Researcher: The target is an AsnC family transcriptional regulator from Alphaproteobacteria: MYIRKRDAIDRNLIAALEEDARISTSELARKLGVARSTVNERIARLEREGVIMGYSAIVRPELDVQETRTMLFITCNRAHWSRIVSTLESYPEIHECVTVSGNYSLMCTVRTPCAEDLDALVEEVAAIPGITTIDTMVVLASKFARNATISAPQPAPRLQLAS

The starting design is an 89-residue minibinder: SDKEWLERKLRPSLRRLFRFMIAYGGELYPGITVDELFRMMKRDAPKNRKPILDLARERGLTEEEIRRILSRVFDEVEEEAREALARAN

Computed backbone of the complex, before any changes:
Amino acid sequence: MYIRKRDAIDRNLIAALEEDARISTSELARKLGVARSTVNERIARLEREGVIMGYSAIVRPELDVQETRTMLFITCNRAHWSRIVSTLESYPEIHECVTVSGNYSLMCTVRTPCAEDLDALVEEVAAIPGITTIDTMVVLASKFARNATISAPQPAPRLQLAS
Amino acid sequence: SDKEWLERKLRPSLRRLFRFMIAYGGELYPGITVDELFRMMKRDAPKNRKPILDLARERGLTEEEIRRILSRVFDEVEEEAREALARAN
Repeated sequence: MYIRKRDAIDRNLIAALEEDARISTSELARKLGVARSTVNERIARLEREGVIMGYSAIVRPELDVQETRTMLFITCNRAHWSRIVSTLESYPEIHECVTVSGNYSLMCTVRTPCAEDLDALVEEVAAIPGITTIDTMVVLASKFARNATISAPQPAPRLQLAS
Repeated sequence: SDKEWLERKLRPSLRRLFRFMIAYGGELYPGITVDELFRMMKRDAPKNRKPILDLARERGLTEEEIRRILSRVFDEVEEEAREALARAN
């Protein structure tokens, strides 16, 4: 049996959950104009099929945590992209790596506790064979952010660090 | 020698990794203890420092030499990090 394509009820239900993951099934049923049993059945199917991959809290970062957030714009030989991406993935400082259009090949978002660590990280990345240039652009201020598009998430460990 | 070169590259890089994980490890791995975090870091160190280790391979160091040096330098830097954490408390 093939995975069903999303219909309008599925899309509206997902959108409501993305806006408020704690919304009750009664409120969802009322908003969508369907029975609660339909809401329950659809949520269960979307979870079983992996369309809804999980739920998370959005937590304010601690104000006293020092960090430098930076974008790295990387130019590299296209023949080496897969190997370079795999190598970049090994750096936990690198939060995100995407392909970009234009004169660069990849953009990475990174964070480090200080500028000296950023410099050292860039030196290591620059030594990866196939990289030709790296431009660093330090994030000065975040002006706004909207809800992130749901990506294939890292397994969120249930472990809690005592720092 | 090439072994000394590897140690000189690894030590600062591992110190940076420890600073990163001490600063952000609790956010990245909720509920992880310091012992669990450092154990995970040691298990993953060959992957997390792969670019330096690849350069060592290009210089002719064997996998056994690389493994021994990585393990020794990691343990030394871990001890430094534990002492620093103890002083911060």

How does it sit?

Modeller: Every structure and binding outcome here is computed, not measured. Binder helix 1 supplies most contacts. Its Arg16 forms salt bridges with target Glu93 and Glu124, its Arg19 with Asp117, and its Glu27 with Arg111. Binder Leu17, Phe20 and Met21 gather around target Pro92, while binder Tyr24 lies against target Glu67 and Arg111 through Pro113. Binder helix 2 reaches target Thr87, Tyr91 and Glu124.

Researcher: What is your best estimate of how F20Y/A23K affects binding?

Modeller: It strengthens binding, by this estimate. Binder Tyr20 keeps phenylalanine's packing and adds hydrogen bonds to target His95 and the Pro92 backbone. Where alanine only grazes target Pro113, the longer Lys23 rests against it and hydrogen-bonds to the target's Gln66 backbone. Either substitution could explain the gain, and both enter the incumbent, our best design so far.

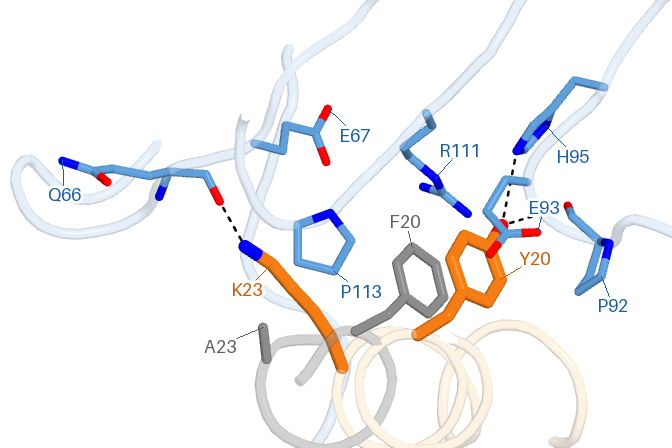
F20Y/A23K near target Gln66, Pro92, His95 and Pro113, with old side chains gray, new ones orange and target residues blue. These views use one predicted model apiece and draw its polar contacts as dashes; the text counts only contacts that most of the models share.

Researcher: What outcome do you expect for R16T/E27P?

Modeller: Likely far weaker binding than the incumbent's. No reliable pose emerges. Threonine cannot replace arginine's salt bridges to target Glu93 and Glu124, while proline removes a partner of target Arg111 and may distort helix 1. Their effects cannot be separated.

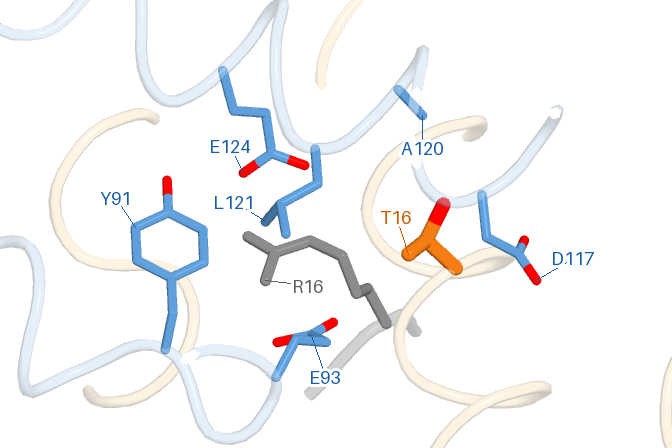
R16T beside target Glu93, Asp117 and Glu124.

Researcher: Does E27D give better affinity than the incumbent has?

Modeller: No, predicted affinity is much poorer, and the binder's placement is uncertain. Aspartate keeps the charge but is shorter and less suited to helices, so glutamate's reach to target Arg111 or its helical preference may matter.

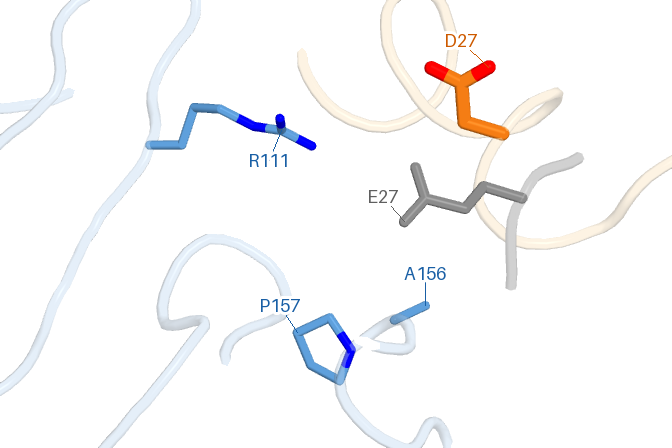
E27D near target Arg111.

Researcher: True or false: the K23A/N48L variant would outperform the incumbent.

Modeller: False, they are predicted to roughly tie, so the incumbent stays. Binder Ala23 still touches target Pro113 but loses the bond to Gln66. On helix 2, leucine meets target Pro92, whereas asparagine only brushes Ser90. Loss and gain may cancel, though a shift in pose complicates that reading.

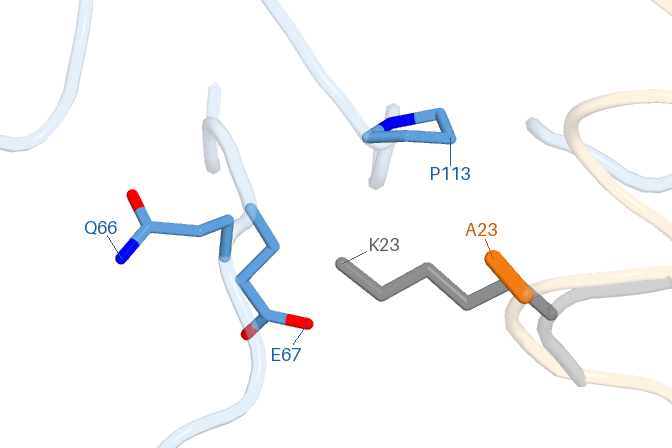
K23A beside target Gln66 and Pro113.

Researcher: Does L28E/P51L raise, lower or preserve binding?

Modeller: It raises predicted binding, and both substitutions carry forward. Binder Leu28 has no lasting target contact, but Glu28 joins its neighbour Glu27 in pairing with target Arg111. On helix 2, replacing proline with leucine trades contact with target Thr87 for nonpolar Ala127 and Ile128. Both charge pairing and hydrophobic packing plausibly help.

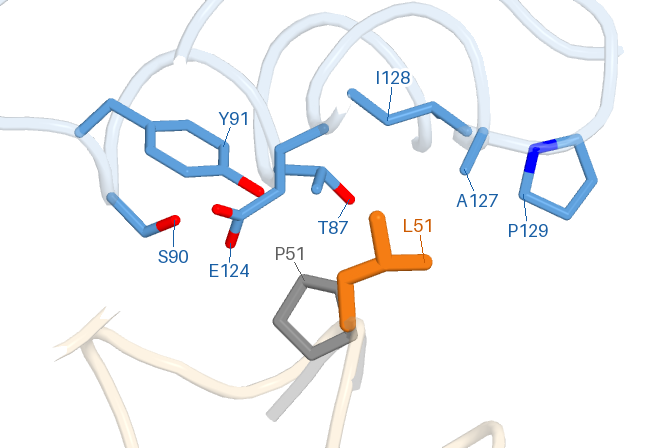
P51L among target Thr87, Ala127 and Ile128.

Researcher: How do you estimate L17V/R19I changes binding?

Modeller: It weakens binding greatly, by this estimate. There is no dependable pose to inspect. On helix 1, isoleucine cannot keep arginine's salt bridge to target Asp117, and valine may fall short of target Pro92. Both are also beta-branched, which tends to disfavor helices.

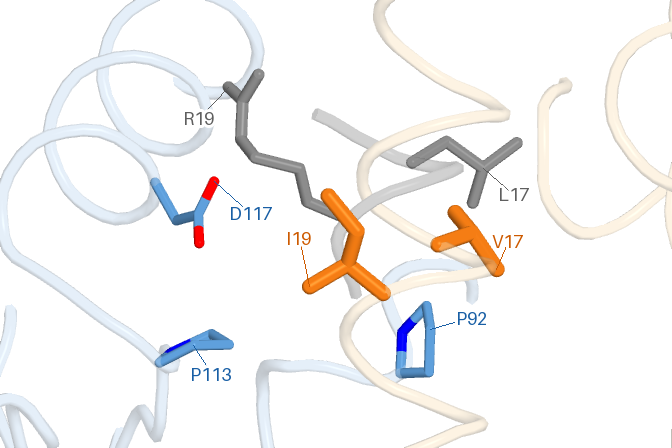
L17V/R19I near target Pro92 and Asp117.

Researcher: Give me the expected outcome of K23P.

Modeller: Likely severely impaired. Binder position 23 loses its hold on target Gln66 and Pro113, and binder Glu28 loses its bridge to target Arg111. Since alanine is tolerated here in other designs, proline probably does its damage by disturbing helix 1.

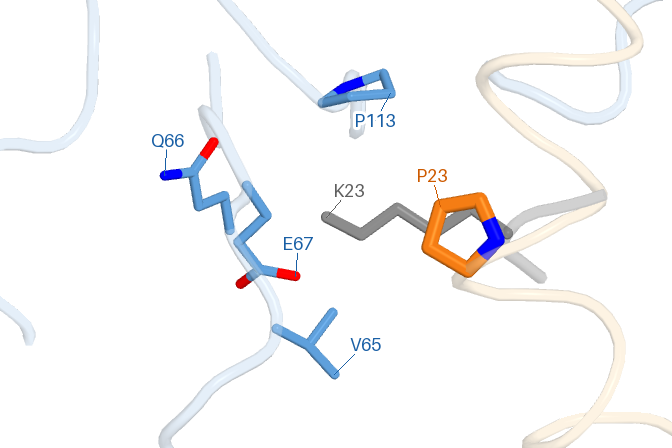
K23P beside target Gln66 and Pro113.

Researcher: Does L51A improve affinity?

Modeller: No, modelled affinity is about equal, and Leu51 stays. Alanine keeps target Ile128 and exchanges Ala127 for Tyr91, while binder Asn48 and Arg49 gain contacts. A large side chain seems unnecessary here.

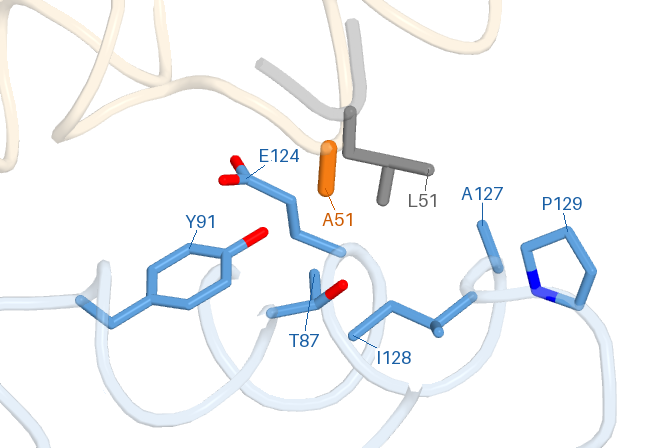
L51A among target Tyr91, Ala127 and Ile128.

Researcher: True or false: E27R/L51E would beat the incumbent.

Modeller: False, it is predicted to fall far behind. Binder Arg27 touches target Ala156 but puts positive charge beside Arg111, in place of a salt bridge. Binder Glu51 leaves the target's nonpolar Ala127 and Ile128 for Thr87. Repulsion and lost hydrophobic packing may both contribute.

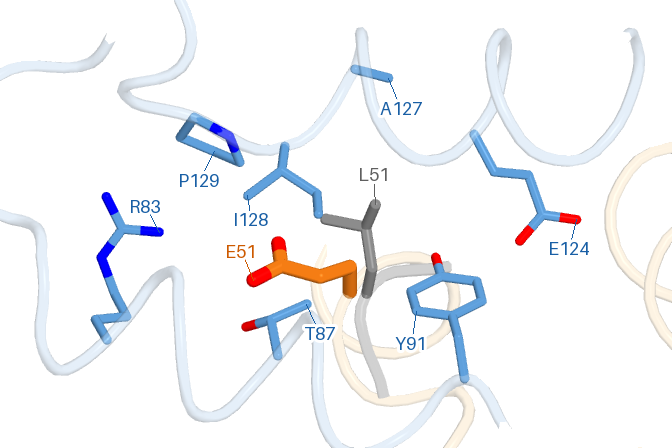
L51E near target Thr87, Ala127 and Ile128.

Researcher: Indicate whether R43E raises, lowers or preserves binding.

Modeller: It preserves computed binding. Neither side chain at this helix 2 position steadily touches the target, which probably explains why reversing the charge matters little. The incumbent keeps Arg43.

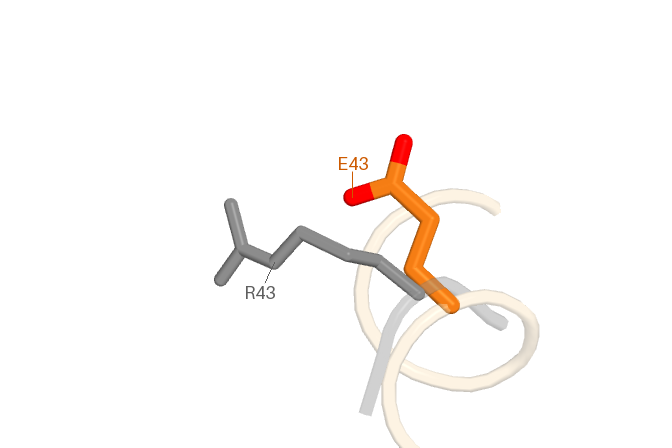
R43E, with no target residue close enough to draw.

Researcher: Your best estimate for N48Y?

Modeller: Stronger predicted binding, so Tyr48 joins the incumbent. Asparagine's glancing contact with target Ser90 gives way to tyrosine lying against Pro92, and aromatic rings generally pair well with proline. Binder Arg49 also gains a salt bridge to target Glu93, so the benefit may be partly indirect.

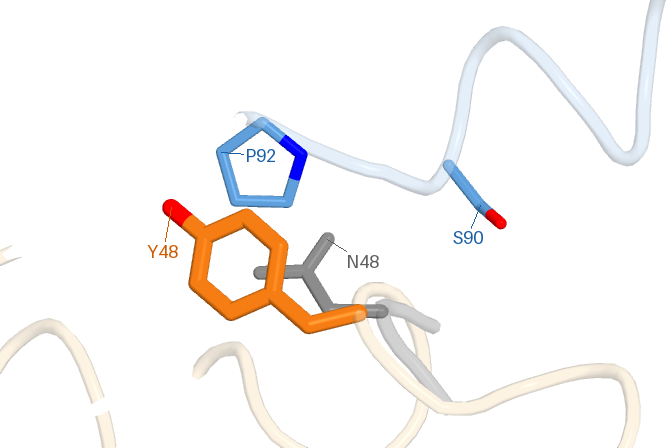
N48Y beside target Ser90 and Pro92.

Researcher: What do you expect from R19H/Y20N?

Modeller: Likely much poorer binding. Binder His19 gives up the salt bridge to target Asp117 for contacts with Glu67 and Pro113. Binder Asn20 still hydrogen-bonds to target His95 and adds the Arg111 backbone, but loses Pro92 entirely. The new contacts apparently cannot repay the lost charge pair and ring.

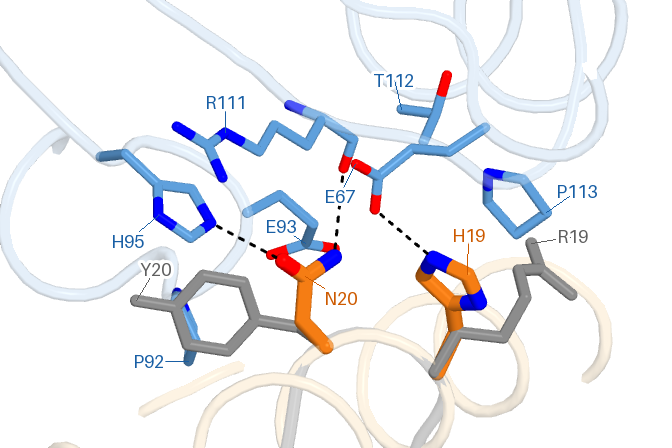
R19H/Y20N near target Glu67, Pro92 and His95, with the old binder laid onto the new pose.

Researcher: Does R49M give better affinity than the incumbent has?

Modeller: Yes, better predicted affinity, and it is kept. Yet the helix 2 arginine's bridge to target Glu93 disappears, and methionine finds no stable partner. Elsewhere, binder Lys50 gains packing against target Thr87, binder Arg19 against Asp117, and binder Arg16 shifts from Asp117 to Ala120. These contacts do not clearly explain the gain.

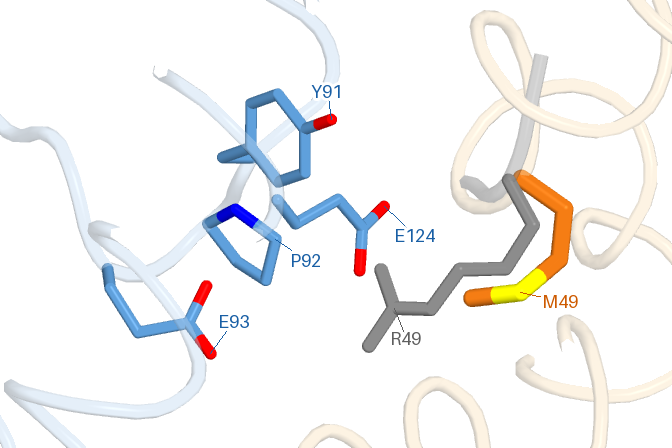
R49M near target Glu93 and Glu124.

Researcher: True or false: K23H would outperform the incumbent.

Modeller: False, the prediction is about level, and Lys23 remains. Histidine reproduces lysine's hydrogen bond to the target's Gln66 backbone and its contact with Pro113, suggesting that a full positive charge is unnecessary.

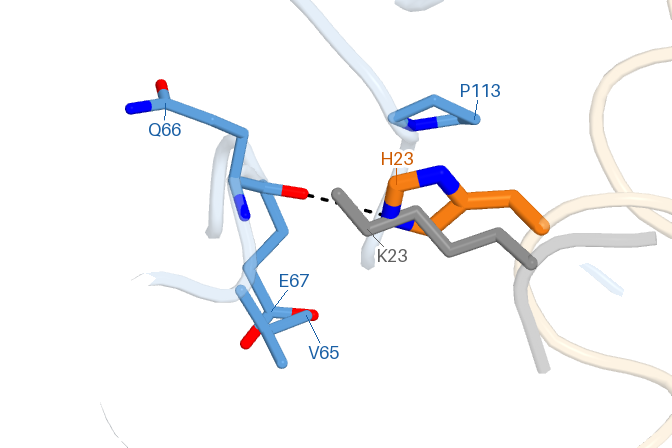
K23H beside target Gln66 and Pro113.

Researcher: Does M21F/Y24D raise, lower or preserve binding?

Modeller: It lowers predicted binding sharply. Binder Phe21 meets target Pro92 as methionine does. Binder Asp24, however, loses tyrosine's hydrogen bonds and packing across target Glu67 and Arg111 through Pro113, and sets negative charge beside Glu67. Binder Glu28 also loses its salt bridge. Y24D looks the likelier cause, though no variant isolates it.

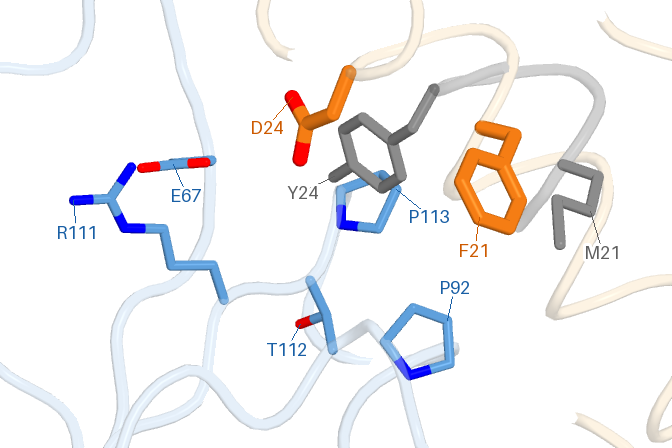
M21F/Y24D near target Glu67, Pro92 and Arg111.

Researcher: Which design is best overall?

Modeller: The one carrying F20Y/A23K/L28E/N48Y/R49M/P51L, with a confidently modelled interface and far better predicted binding than the start: SDKEWLERKLRPSLRRLFRYMIKYGGEEYPGITVDELFRMMKRDAPKYMKLILDLARERGLTEEEIRRILSRVFDEVEEEAREALARAN

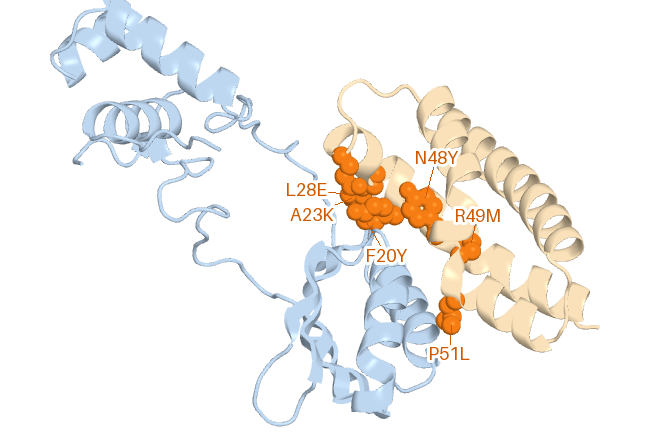
The final complex, with the target pale blue, the binder pale orange and side chains that differ from the start as orange spheres.

Researcher: What does this target want from a binder?

Modeller: The predictions favor an intact helix 1 with complementary charges: binder Arg16 facing target Glu93 and Glu124, binder Arg19 facing Asp117, and glutamates at binder positions 27 and 28 facing Arg111. They favor surrounding target Pro92 with binder Leu17, Tyr20, Met21 and Tyr48, and keeping binder Tyr24 for both packing and hydrogen bonds.

Elsewhere on the binder, position 23 accepts lysine or histidine, 51 accepts leucine or alanine, and 49 does better with methionine than arginine. The clearest things to avoid are proline at 23 and aspartate at 27. Paired substitutions also argue, less directly, against removing the helix 1 arginines at 16 and 19, replacing Tyr20 or Tyr24 with small polar residues, and placing like charges beside target Arg111 or Glu67.